The binder covers a largely helical, glutamate-rich surface of a YdhG-like domain-containing protein from Proteiniclasticum, along with neighbouring loops. The binder is an antibody Fv, numbered sequentially along each chain. No variant was made or tested, and all structures and binding effects are predictions.

Target: MKTCKKCGTAYEKEKGHVCEVEKKEVESYILSQREEIQPLLREIRETILSAVPGAYEKISWKMPTFYKTHDIIHFAAFKNHWGLYPGPVAIEHFKERFEGLTYSKGAVQFPYDRPLDKKLIYDMTRWCHETGNHH

Starting design: VH: QVQLVQSGAEVKKPGSSVKVSCKASGGFSRYNHISWVRQAPGQGLEYLGYIAPTTGYAYYNQKFKGRVTITADKSTSTAYMELSSLRSEDTAVYYCARTGGEGYFLTPFEYWGQGTMVTVSS VL: DVVMTQSPLSLPVTLGQPASISCRSSQSLLLFTSGYSLYWFQQRPGQSPRRLIYKASNRDSGVPDRFSGSGSGTDFTLKISRVEAEDVGVYYCMQNLESPYTFGQGTKLEIK

This is the structural model for those sequences.
């Protein structure tokens, strides 16, 4: 039996816990961003959640973080692009699909003025979850 | 064709509160933000904040934080702006305005309500 | 806050003549790589504001083609190629790159 440090709810370790405070923190993150891009960020969030049904969400390292027993993937909004943080193994695995995108060891950048590639987001998220590769 | 219909004019005393309503024809969607802008007599436009009606999240211009509350009722497709601790300088026409959209991006103030005159006098 | 400065603040124009309104921002309004977070509104006497131009140069539906927006960086212009009587009113530029959204002071267009 564990107690959630964020909301105080008691839960069984093996069953996990959906923390409403953590969900509200992610929504607040999106709502703190420029109004113009908020529907885009919500769509990114929903695409990630659809790739791992029952995934939990929180703010970690100042960005939306999606997890089950361990962290799966993060995203963050910046002035002219948003970033996806699947970890370095995922970046290496998917880099052939990053045509024209800037990427680094653990992150890939998506300019806001490019069409949202939901398939790529979905595939990277699912791969990170199924393989357990993150960080 | 979107119409935003606001509540009628109000006369208030200093220190009181006012709540202005804004009904959106066609209802709310996840891409519809309702913003509030005011205009003092003979003056320019001043942004107050917005609400995302489907989530209930509201953003407030820091200048008005603590005095402005923006809410929405999805079942009646109506947004509300409440301004408390009224002062004479809050005398203004209060407008609601609705975002437009282009793909997953919002553009501000595409449609405007008719305005609600709020007069604060002792 | 981003400061928006319009000039002129008063613009008397002869019917049929062109009009030009300048808007300057205290910082670049570049949005992403090629767009600008700059908007123009018209407020006719006794009416609510109406959006004319979005993202600096895009005319809204139903706006006459005599209205055009241009500019980049910090300097933007609204032009009316041939002023008509119905164009009387106050024109505002606005930015939404940074919160809070801020408006210029307004330019009152009048017929001489």
């Amino acid at each position: 039996m564990k107690t959630c440090k964020k909301c105080g709810t008691a839960y069984e370790k093996e069953k996990g816990h959906v923390c409403e405070v953590e969900k509200k923190e992610v929504e607040s993150y999106i709502l703190s961003q420029r109004e113009e891009i908020q529907p885009l960020l919500r769509e990114i969030r929903e695409t990630i959640l659809s790739a791992v049904p029952g995934a939990y969400e929180k703010i970690s390292w100042k960005m939306p973080t999606f997890y089950k027993t361990h962290d799966i993937i993060h995203f963050a909004a910046f002035k002219n692009h948003w970033g996806l943080y699947p970890g370095p193994v995922a970046i290496e695995h998917f880099k052939e699909r990053f045509e024209g995108l800037t990427y680094s060891k653990g992150a890939v950048q998506f300019p806001y003025d490019r069409p949202l590639d939901k398939k790529l987001i979905y595939d990277m998220t699912r791969w990170c979850h199924e393989t357990g590769n993150h960080h | 064709q979107v119409q935003l219909v606001q509540s009628g004019a109000e006369v208030k005393k200093p220190g009181s509160s006012v709540k202005v309503s804004c009904k959106a024809s066609g209802g709310f969607s996840r891409y519809n933000h309702i913003s509030w802008v005011r205009q003092a007599p003979g003056q320019g436009l001043e942004y107050l904040g917005y609400i995302a009606p489907t989530t209930g999240y509201a953003y407030y211009n820091q200048k008005f934080k603590g005095r402005v509350t923006i809410t929405a009722d999805k079942s009646t497709s109506t947004a509300y702006m409440e301004l408390s601790s009224l002062r004479s300088e809050d005398t203004a026409v209060y407008y609601c305005a609705r975002t437009g959209g282009e793909g997953y991006f919002l553009t501000p103030f595409e449609y405007w309500g008719q305005g609600t005159m709020v007069t604060v006098s002792s | 806050d981003v400061v928006m400065t319009q000039s002129p603040l008063s613009l008397p124009v002869t019917l049929g003549q062109p009009a030009s309104i300048s808007c300057r921002s205290s910082q670049s309004l570049l949005l992403f790589t090629s767009g600008y977070s700059l908007y123009w509104f018209q407020q006719r006497p006794g009416q609510s504001p109406r959006r004319l131009i979005y993202k600096a140069s895009n005319r809204d539906s139903g706006v006459p083609d005599r209205f055009s927006g241009s500019g980049s960086g910090t300097d933007f212009t609204l032009k009316i190629s041939r002023v008509e009587a119905e164009d009387v009113g106050v024109y505002y530029c606005m930015q939404n790159l940074e919160s809070p959204y801020t408006f210029g002071q307004g330019t009152k267009l009048e017929i001489k």

At the centre of the site, target Glu35, Glu36 and Glu43 flank the nonpolar Ile37, Pro39 and Leu40. The third heavy-chain loop lies across this stretch.

Round 1 tests heavy Tyr104Ile. The tyrosine rests against target Leu40, Glu43 and Leu116, with a backbone hydrogen bond to Leu40. The mutation likely makes the binder much looser than the starting design. No reliable pose emerges; isoleucine may be too short to span those residues.

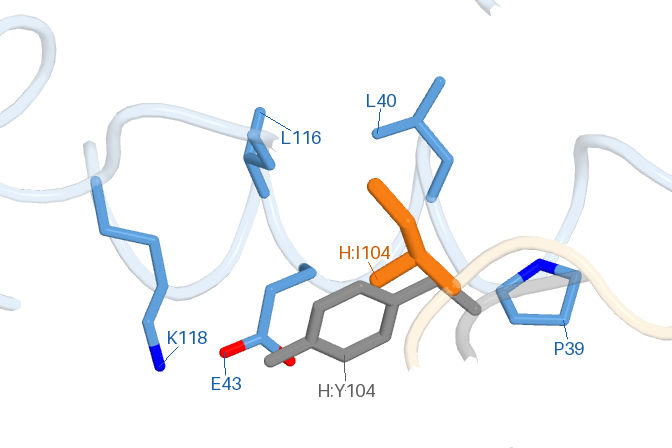
Heavy Tyr104Ile, with the old side chain gray, the new one orange, and target residues including Leu40, Glu43 and Leu116 blue. Here and below, any dashes link polar atoms that lie close in one sampled model; the text goes by what most predictions agree on, which may be fewer bonds.

In round 2, heavy His33Gly replaces a histidine that lies against target Glu35 and hydrogen-bonds to it. The predicted binding verdict: greatly worsened. The binder's placement is uncertain, but glycine has no side chain to supply either interaction.

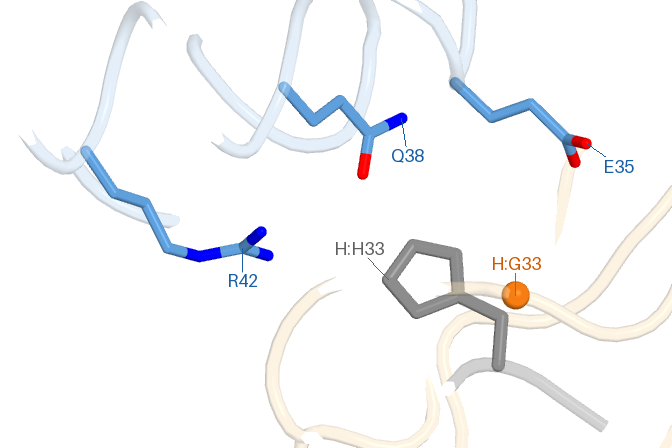
Heavy His33Gly beside target Glu35, Gln38 and Arg42.

Round 3 changes the same partner of target Glu35 through heavy His33Pro. The reading is a probable large loss in affinity. New contacts cannot be assigned, though proline donates no hydrogen bond and may strain the backbone.

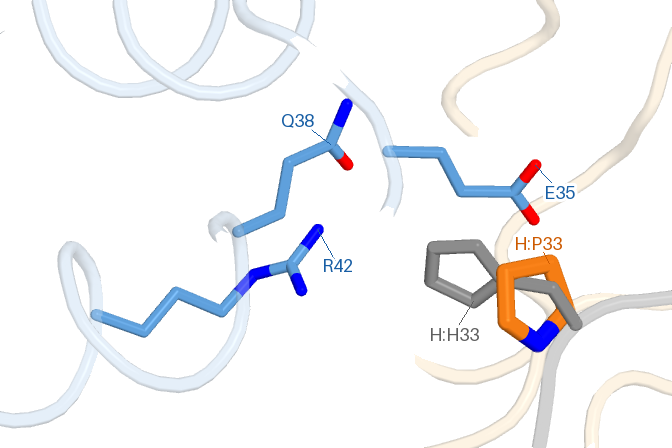
Heavy His33Pro overlaid on the earlier pose, with target Glu35, Gln38 and Arg42.

Round 4 combines heavy Leu106Asn + light Leu31Phe. The heavy leucine touches target Glu35 and Pro39 and shares a backbone hydrogen bond with Glu36, which the light leucine also contacts. The pair likely makes the binder much looser. The complex is poorly defined, and either lost nonpolar packing or added bulk could be responsible.

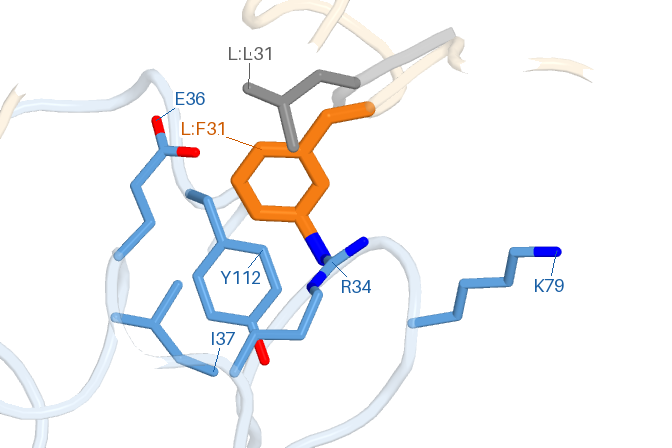
Light Leu31Phe near target Arg34, Glu36 and Ile37.

Round 5, heavy His33Thr, returns to the histidine bonded to target Glu35. The computed verdict on binding: much worse. No dependable pose results. Threonine can hydrogen-bond, but probably lacks the reach.

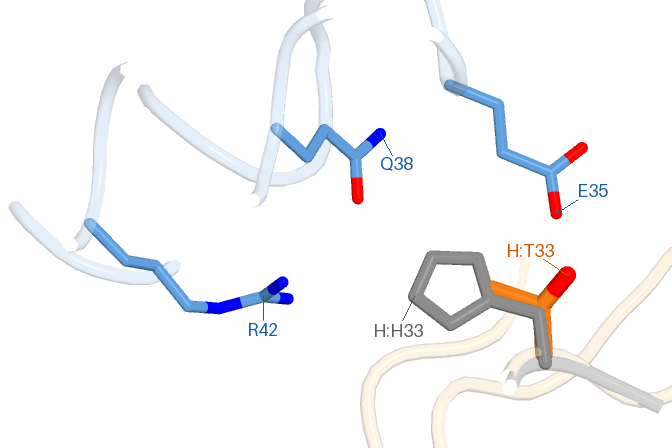
Heavy His33Thr overlaid on the earlier pose, with target Glu35, Gln38 and Arg42.

In round 6, heavy Tyr104Arg replaces the ring lying on target Leu40, Glu43 and Leu116. This reads as a probable loss in affinity, though smaller than with isoleucine. Its contacts are uncertain; arginine's flat end group may partly imitate a ring.

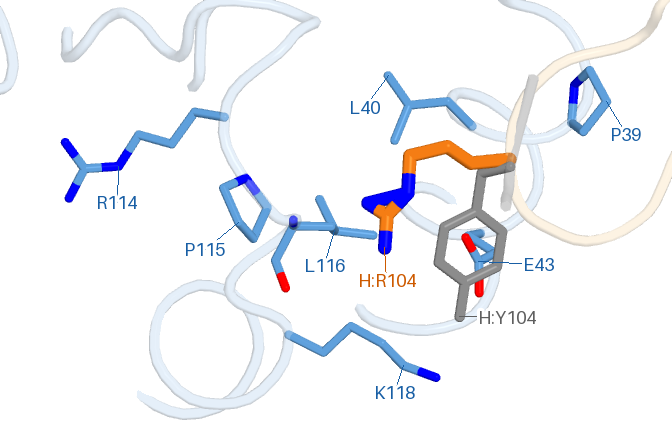
Heavy Tyr104Arg among target Leu40, Glu43, Leu116 and Lys118.

Round 7 tests heavy His33Thr + light Thr33Lys, whose original residues hydrogen-bond to target Glu35 and Asp113, respectively. Together they likely loosen binding greatly. The binder cannot be placed reliably, and since the heavy mutation fares badly alone, the lysine's effect is unknown.

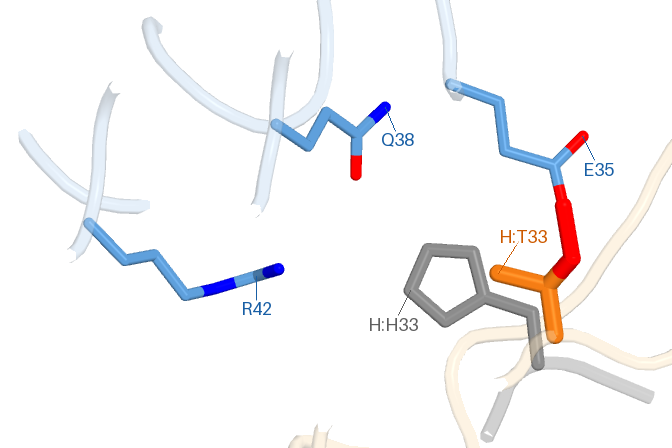
Heavy His33Thr near target Glu35, Gln38 and Arg42.

Round 8, heavy Tyr104Lys, again alters the contact with target Leu40, Glu43 and Leu116. The predicted verdict: binding worsens sharply. The geometry is unresolved, but a positive charge near target Glu43 seems a poor substitute for tyrosine's broad face.

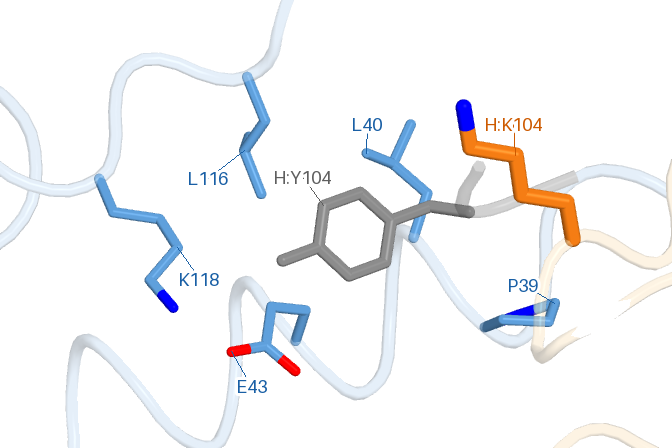
Heavy Tyr104Lys overlaid on the earlier pose, with target Leu40, Glu43 and Leu116.

Round 9 offers those same three target residues heavy Tyr104Val. The reading is probably a large drop in affinity. No clear pose emerges. As with isoleucine, hydrophobicity alone appears insufficient, and the starting design remains the best design so far.

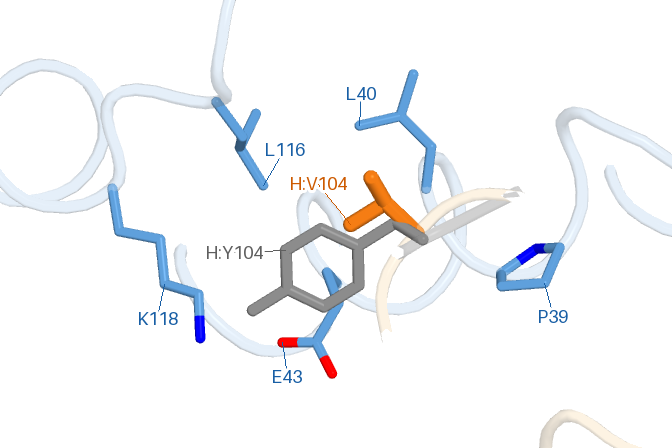
Heavy Tyr104Val beside target Leu40, Glu43 and Leu116.

Round 10 pairs heavy Glu110Ala + light Leu30Lys, at positions without persistent target contact. The pair likely makes the binder much tighter, and both mutations are carried forward. Neither new residue settles against the target, and light Phe32 loses its packing with target Ile37 and Asp113, so contacts do not explain the gain. Removing a negative charge and adding a positive one may suit this acidic surface, but neither mutation can be credited alone.

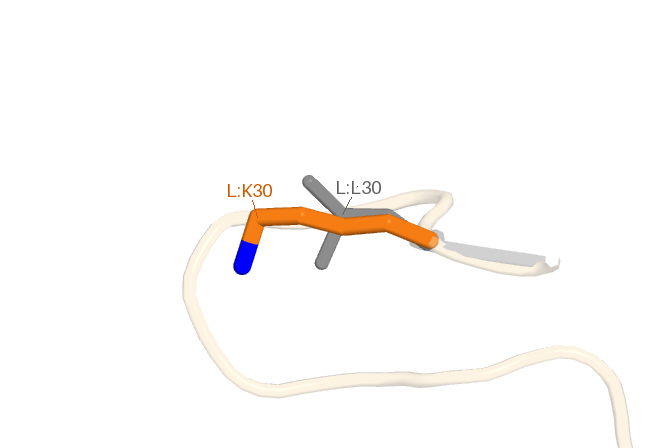
Light Leu30Lys, with no target residue close enough to draw.

Round 11 tests heavy Tyr31Ile + heavy Tyr104Trp. Heavy Tyr31 now touches target Pro39 and Arg42 and hydrogen-bonds to Glu43, while heavy Tyr104 still covers Leu40, Glu43 and Leu116. The modelled binding verdict: far worse than the best design so far. Placement is unreliable; isoleucine's lack of a hydroxyl, tryptophan's bulk or both may be to blame.

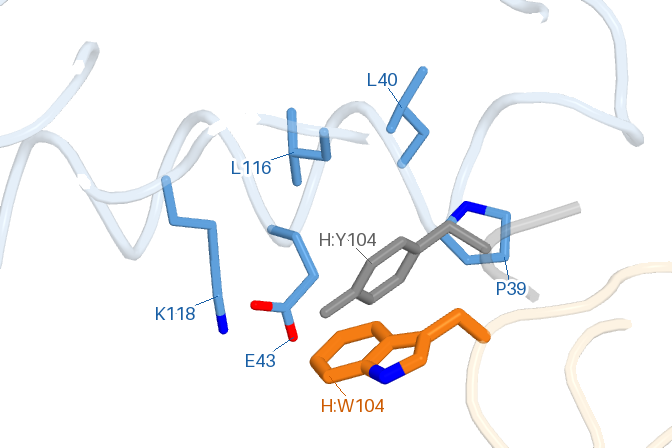
Heavy Tyr104Trp overlaid on the earlier pose, with target Leu40, Glu43 and Leu116.

In round 12, heavy Tyr50His changes a residue that presses against target Glu35 and hydrogen-bonds to Gln38. This reads as a probable loss in affinity. The histidine only grazes target Leu31, Glu35 and Gln38, suggesting that it is too short. Heavy Tyr31 also loses contact with target Arg42. Heavy His33 gains contacts with target Gln38 and Arg42, and heavy Tyr57 with Glu27, apparently without compensating.

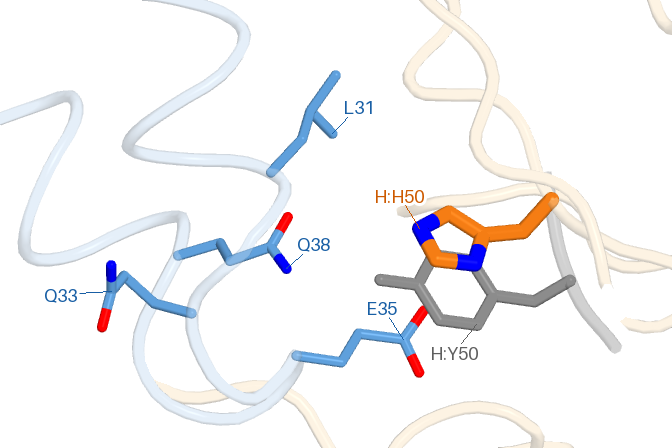
Heavy Tyr50His near target Leu31, Glu35 and Gln38.

Round 13 combines heavy Arg30Lys + heavy Tyr50Asn. The arginine forms salt bridges with target Glu43 and Glu46, and the tyrosine engages Glu35 and Gln38. These mutations likely leave the binder much looser. The new contacts are undetermined, but both side chains are shorter and either may fail to reach its partners.

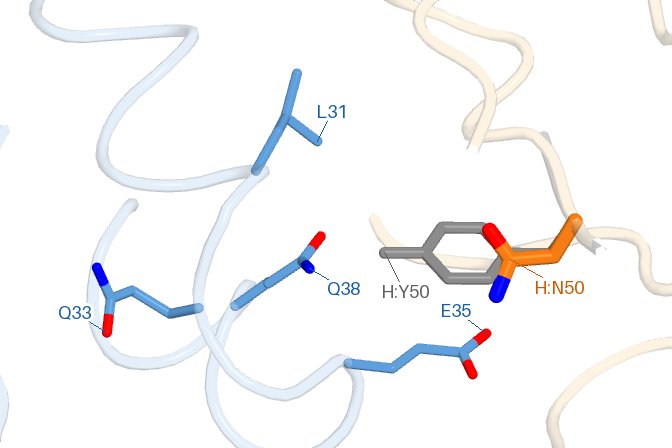
Heavy Tyr50Asn overlaid on the earlier pose, with target Leu31, Glu35 and Gln38.

Round 14 tests heavy His33Phe + light Leu31Phe. Here the histidine hydrogen-bonds to target Glu35 and Gln38, while the leucine brushes Arg34 and Glu36. The predicted verdict on binding: greatly worsened. There is no trustworthy pose. Phenylalanine cannot make the histidine's hydrogen bonds, although the light mutation, never tested alone, may also contribute.

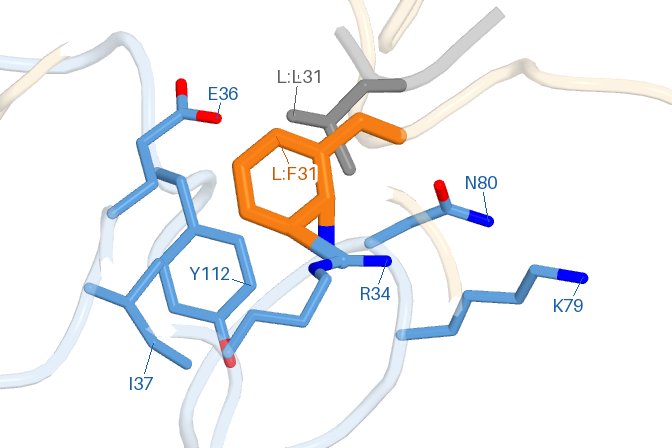
Light Leu31Phe beside target Arg34, Glu36, Ile37 and Tyr112.

In round 15, heavy Tyr57Ala replaces a ring resting on target Leu31. The reading is a probable gain in affinity, and the mutation is kept. Alanine still touches target Leu31, and heavy Tyr50 now packs there too. Heavy His33 adds packing with target Gln38 and a hydrogen bond to Arg42. The smaller side chain may let its neighbours settle closer.

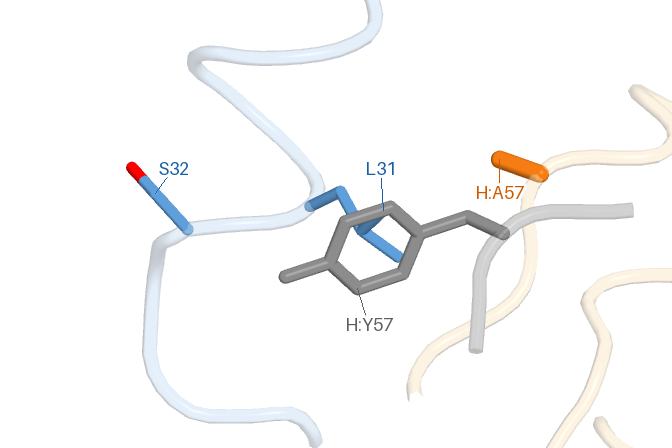
Heavy Tyr57Ala beside target Leu31 and Ser32.

Round 16 pairs heavy Arg30Phe + light Lys55Arg, whose original residues form salt bridges with target Glu43 and Glu36, respectively. The pair likely makes the binder much looser than the best design so far. The pose shifts, neither new residue keeps a lasting contact, and heavy His33 loses the contacts it just gained. The lost salt bridges are a plausible cause, though their shares cannot be separated.

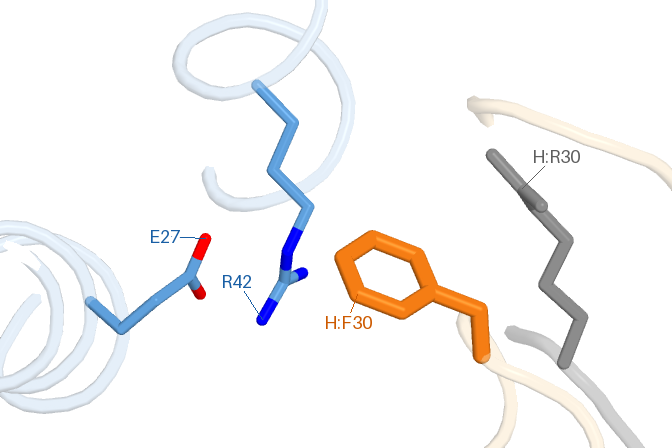
Heavy Arg30Phe, with the old binder overlaid on the new pose, near target Glu27 and Arg42.

Round 17 tests heavy Gly101Ile, where the glycine has no consistent target contact. This reads as a probable gain in affinity, and the mutation is retained. Isoleucine lies against target Pro39, plausibly burying more nonpolar surface. Light Phe32 regains target Ile37 and light Thr33 hydrogen-bonds to Asp113, while heavy His33 gives up its Gln38 packing and Arg42 bond, which therefore seem dispensable.

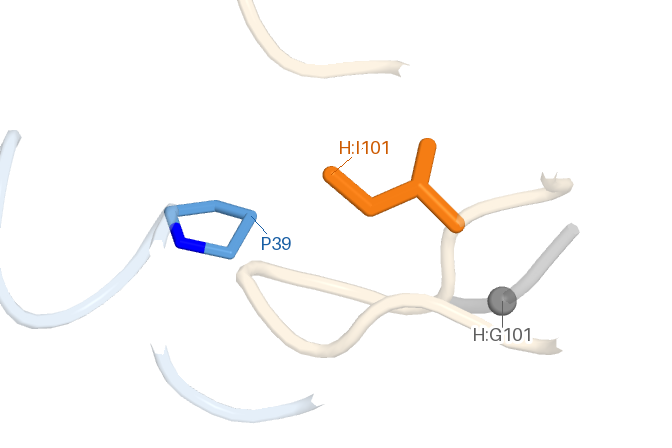
Heavy Gly101Ile beside target Pro39.

The best design overall carries heavy Tyr57Ala + heavy Gly101Ile + heavy Glu110Ala + light Leu30Lys. Its interface is confidently modelled, and its predicted binding is far better than that of the starting design.

Final design: VH: QVQLVQSGAEVKKPGSSVKVSCKASGGFSRYNHISWVRQAPGQGLEYLGYIAPTTGAAYYNQKFKGRVTITADKSTSTAYMELSSLRSEDTAVYYCARTGIEGYFLTPFAYWGQGTMVTVSS VL: DVVMTQSPLSLPVTLGQPASISCRSSQSLKLFTSGYSLYWFQQRPGQSPRRLIYKASNRDSGVPDRFSGSGSGTDFTLKISRVEAEDVGVYYCMQNLESPYTFGQGTKLEIK

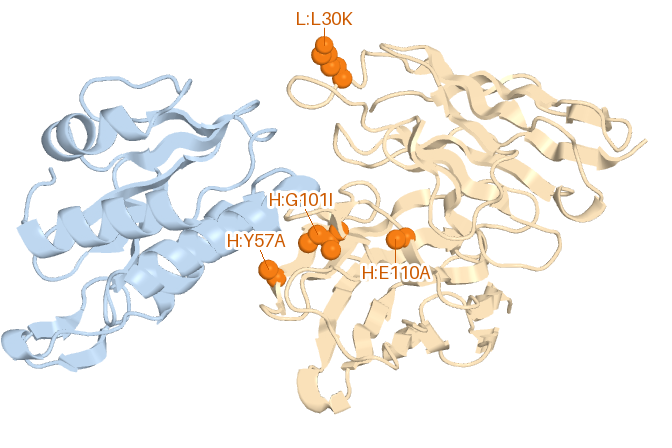
The final complex, with the target pale blue, the binder pale orange, and side chains that differ from the start as orange spheres.

The predictions favor a nonpolar and aromatic centre: heavy Tyr104 over target Leu40 and Leu116, heavy Ile101 and Leu106 on Pro39, and heavy Phe105 and light Phe32, neither of them varied, against Ile37 and Tyr112. Around it they favor polar side chains with enough reach: heavy His33 and light Tyr101 for target Glu35, heavy Tyr50 for Gln38, heavy Arg30 and Tyr31 for Glu43, and light Thr33 for Asp113. They also favor a small residue at heavy position 57 and, tentatively, a more positive charge outside the direct contacts. They argue most clearly against replacing heavy Tyr104 or His33 or shortening heavy Tyr50, and, from paired mutations only, against giving up salt bridges to the target's glutamates.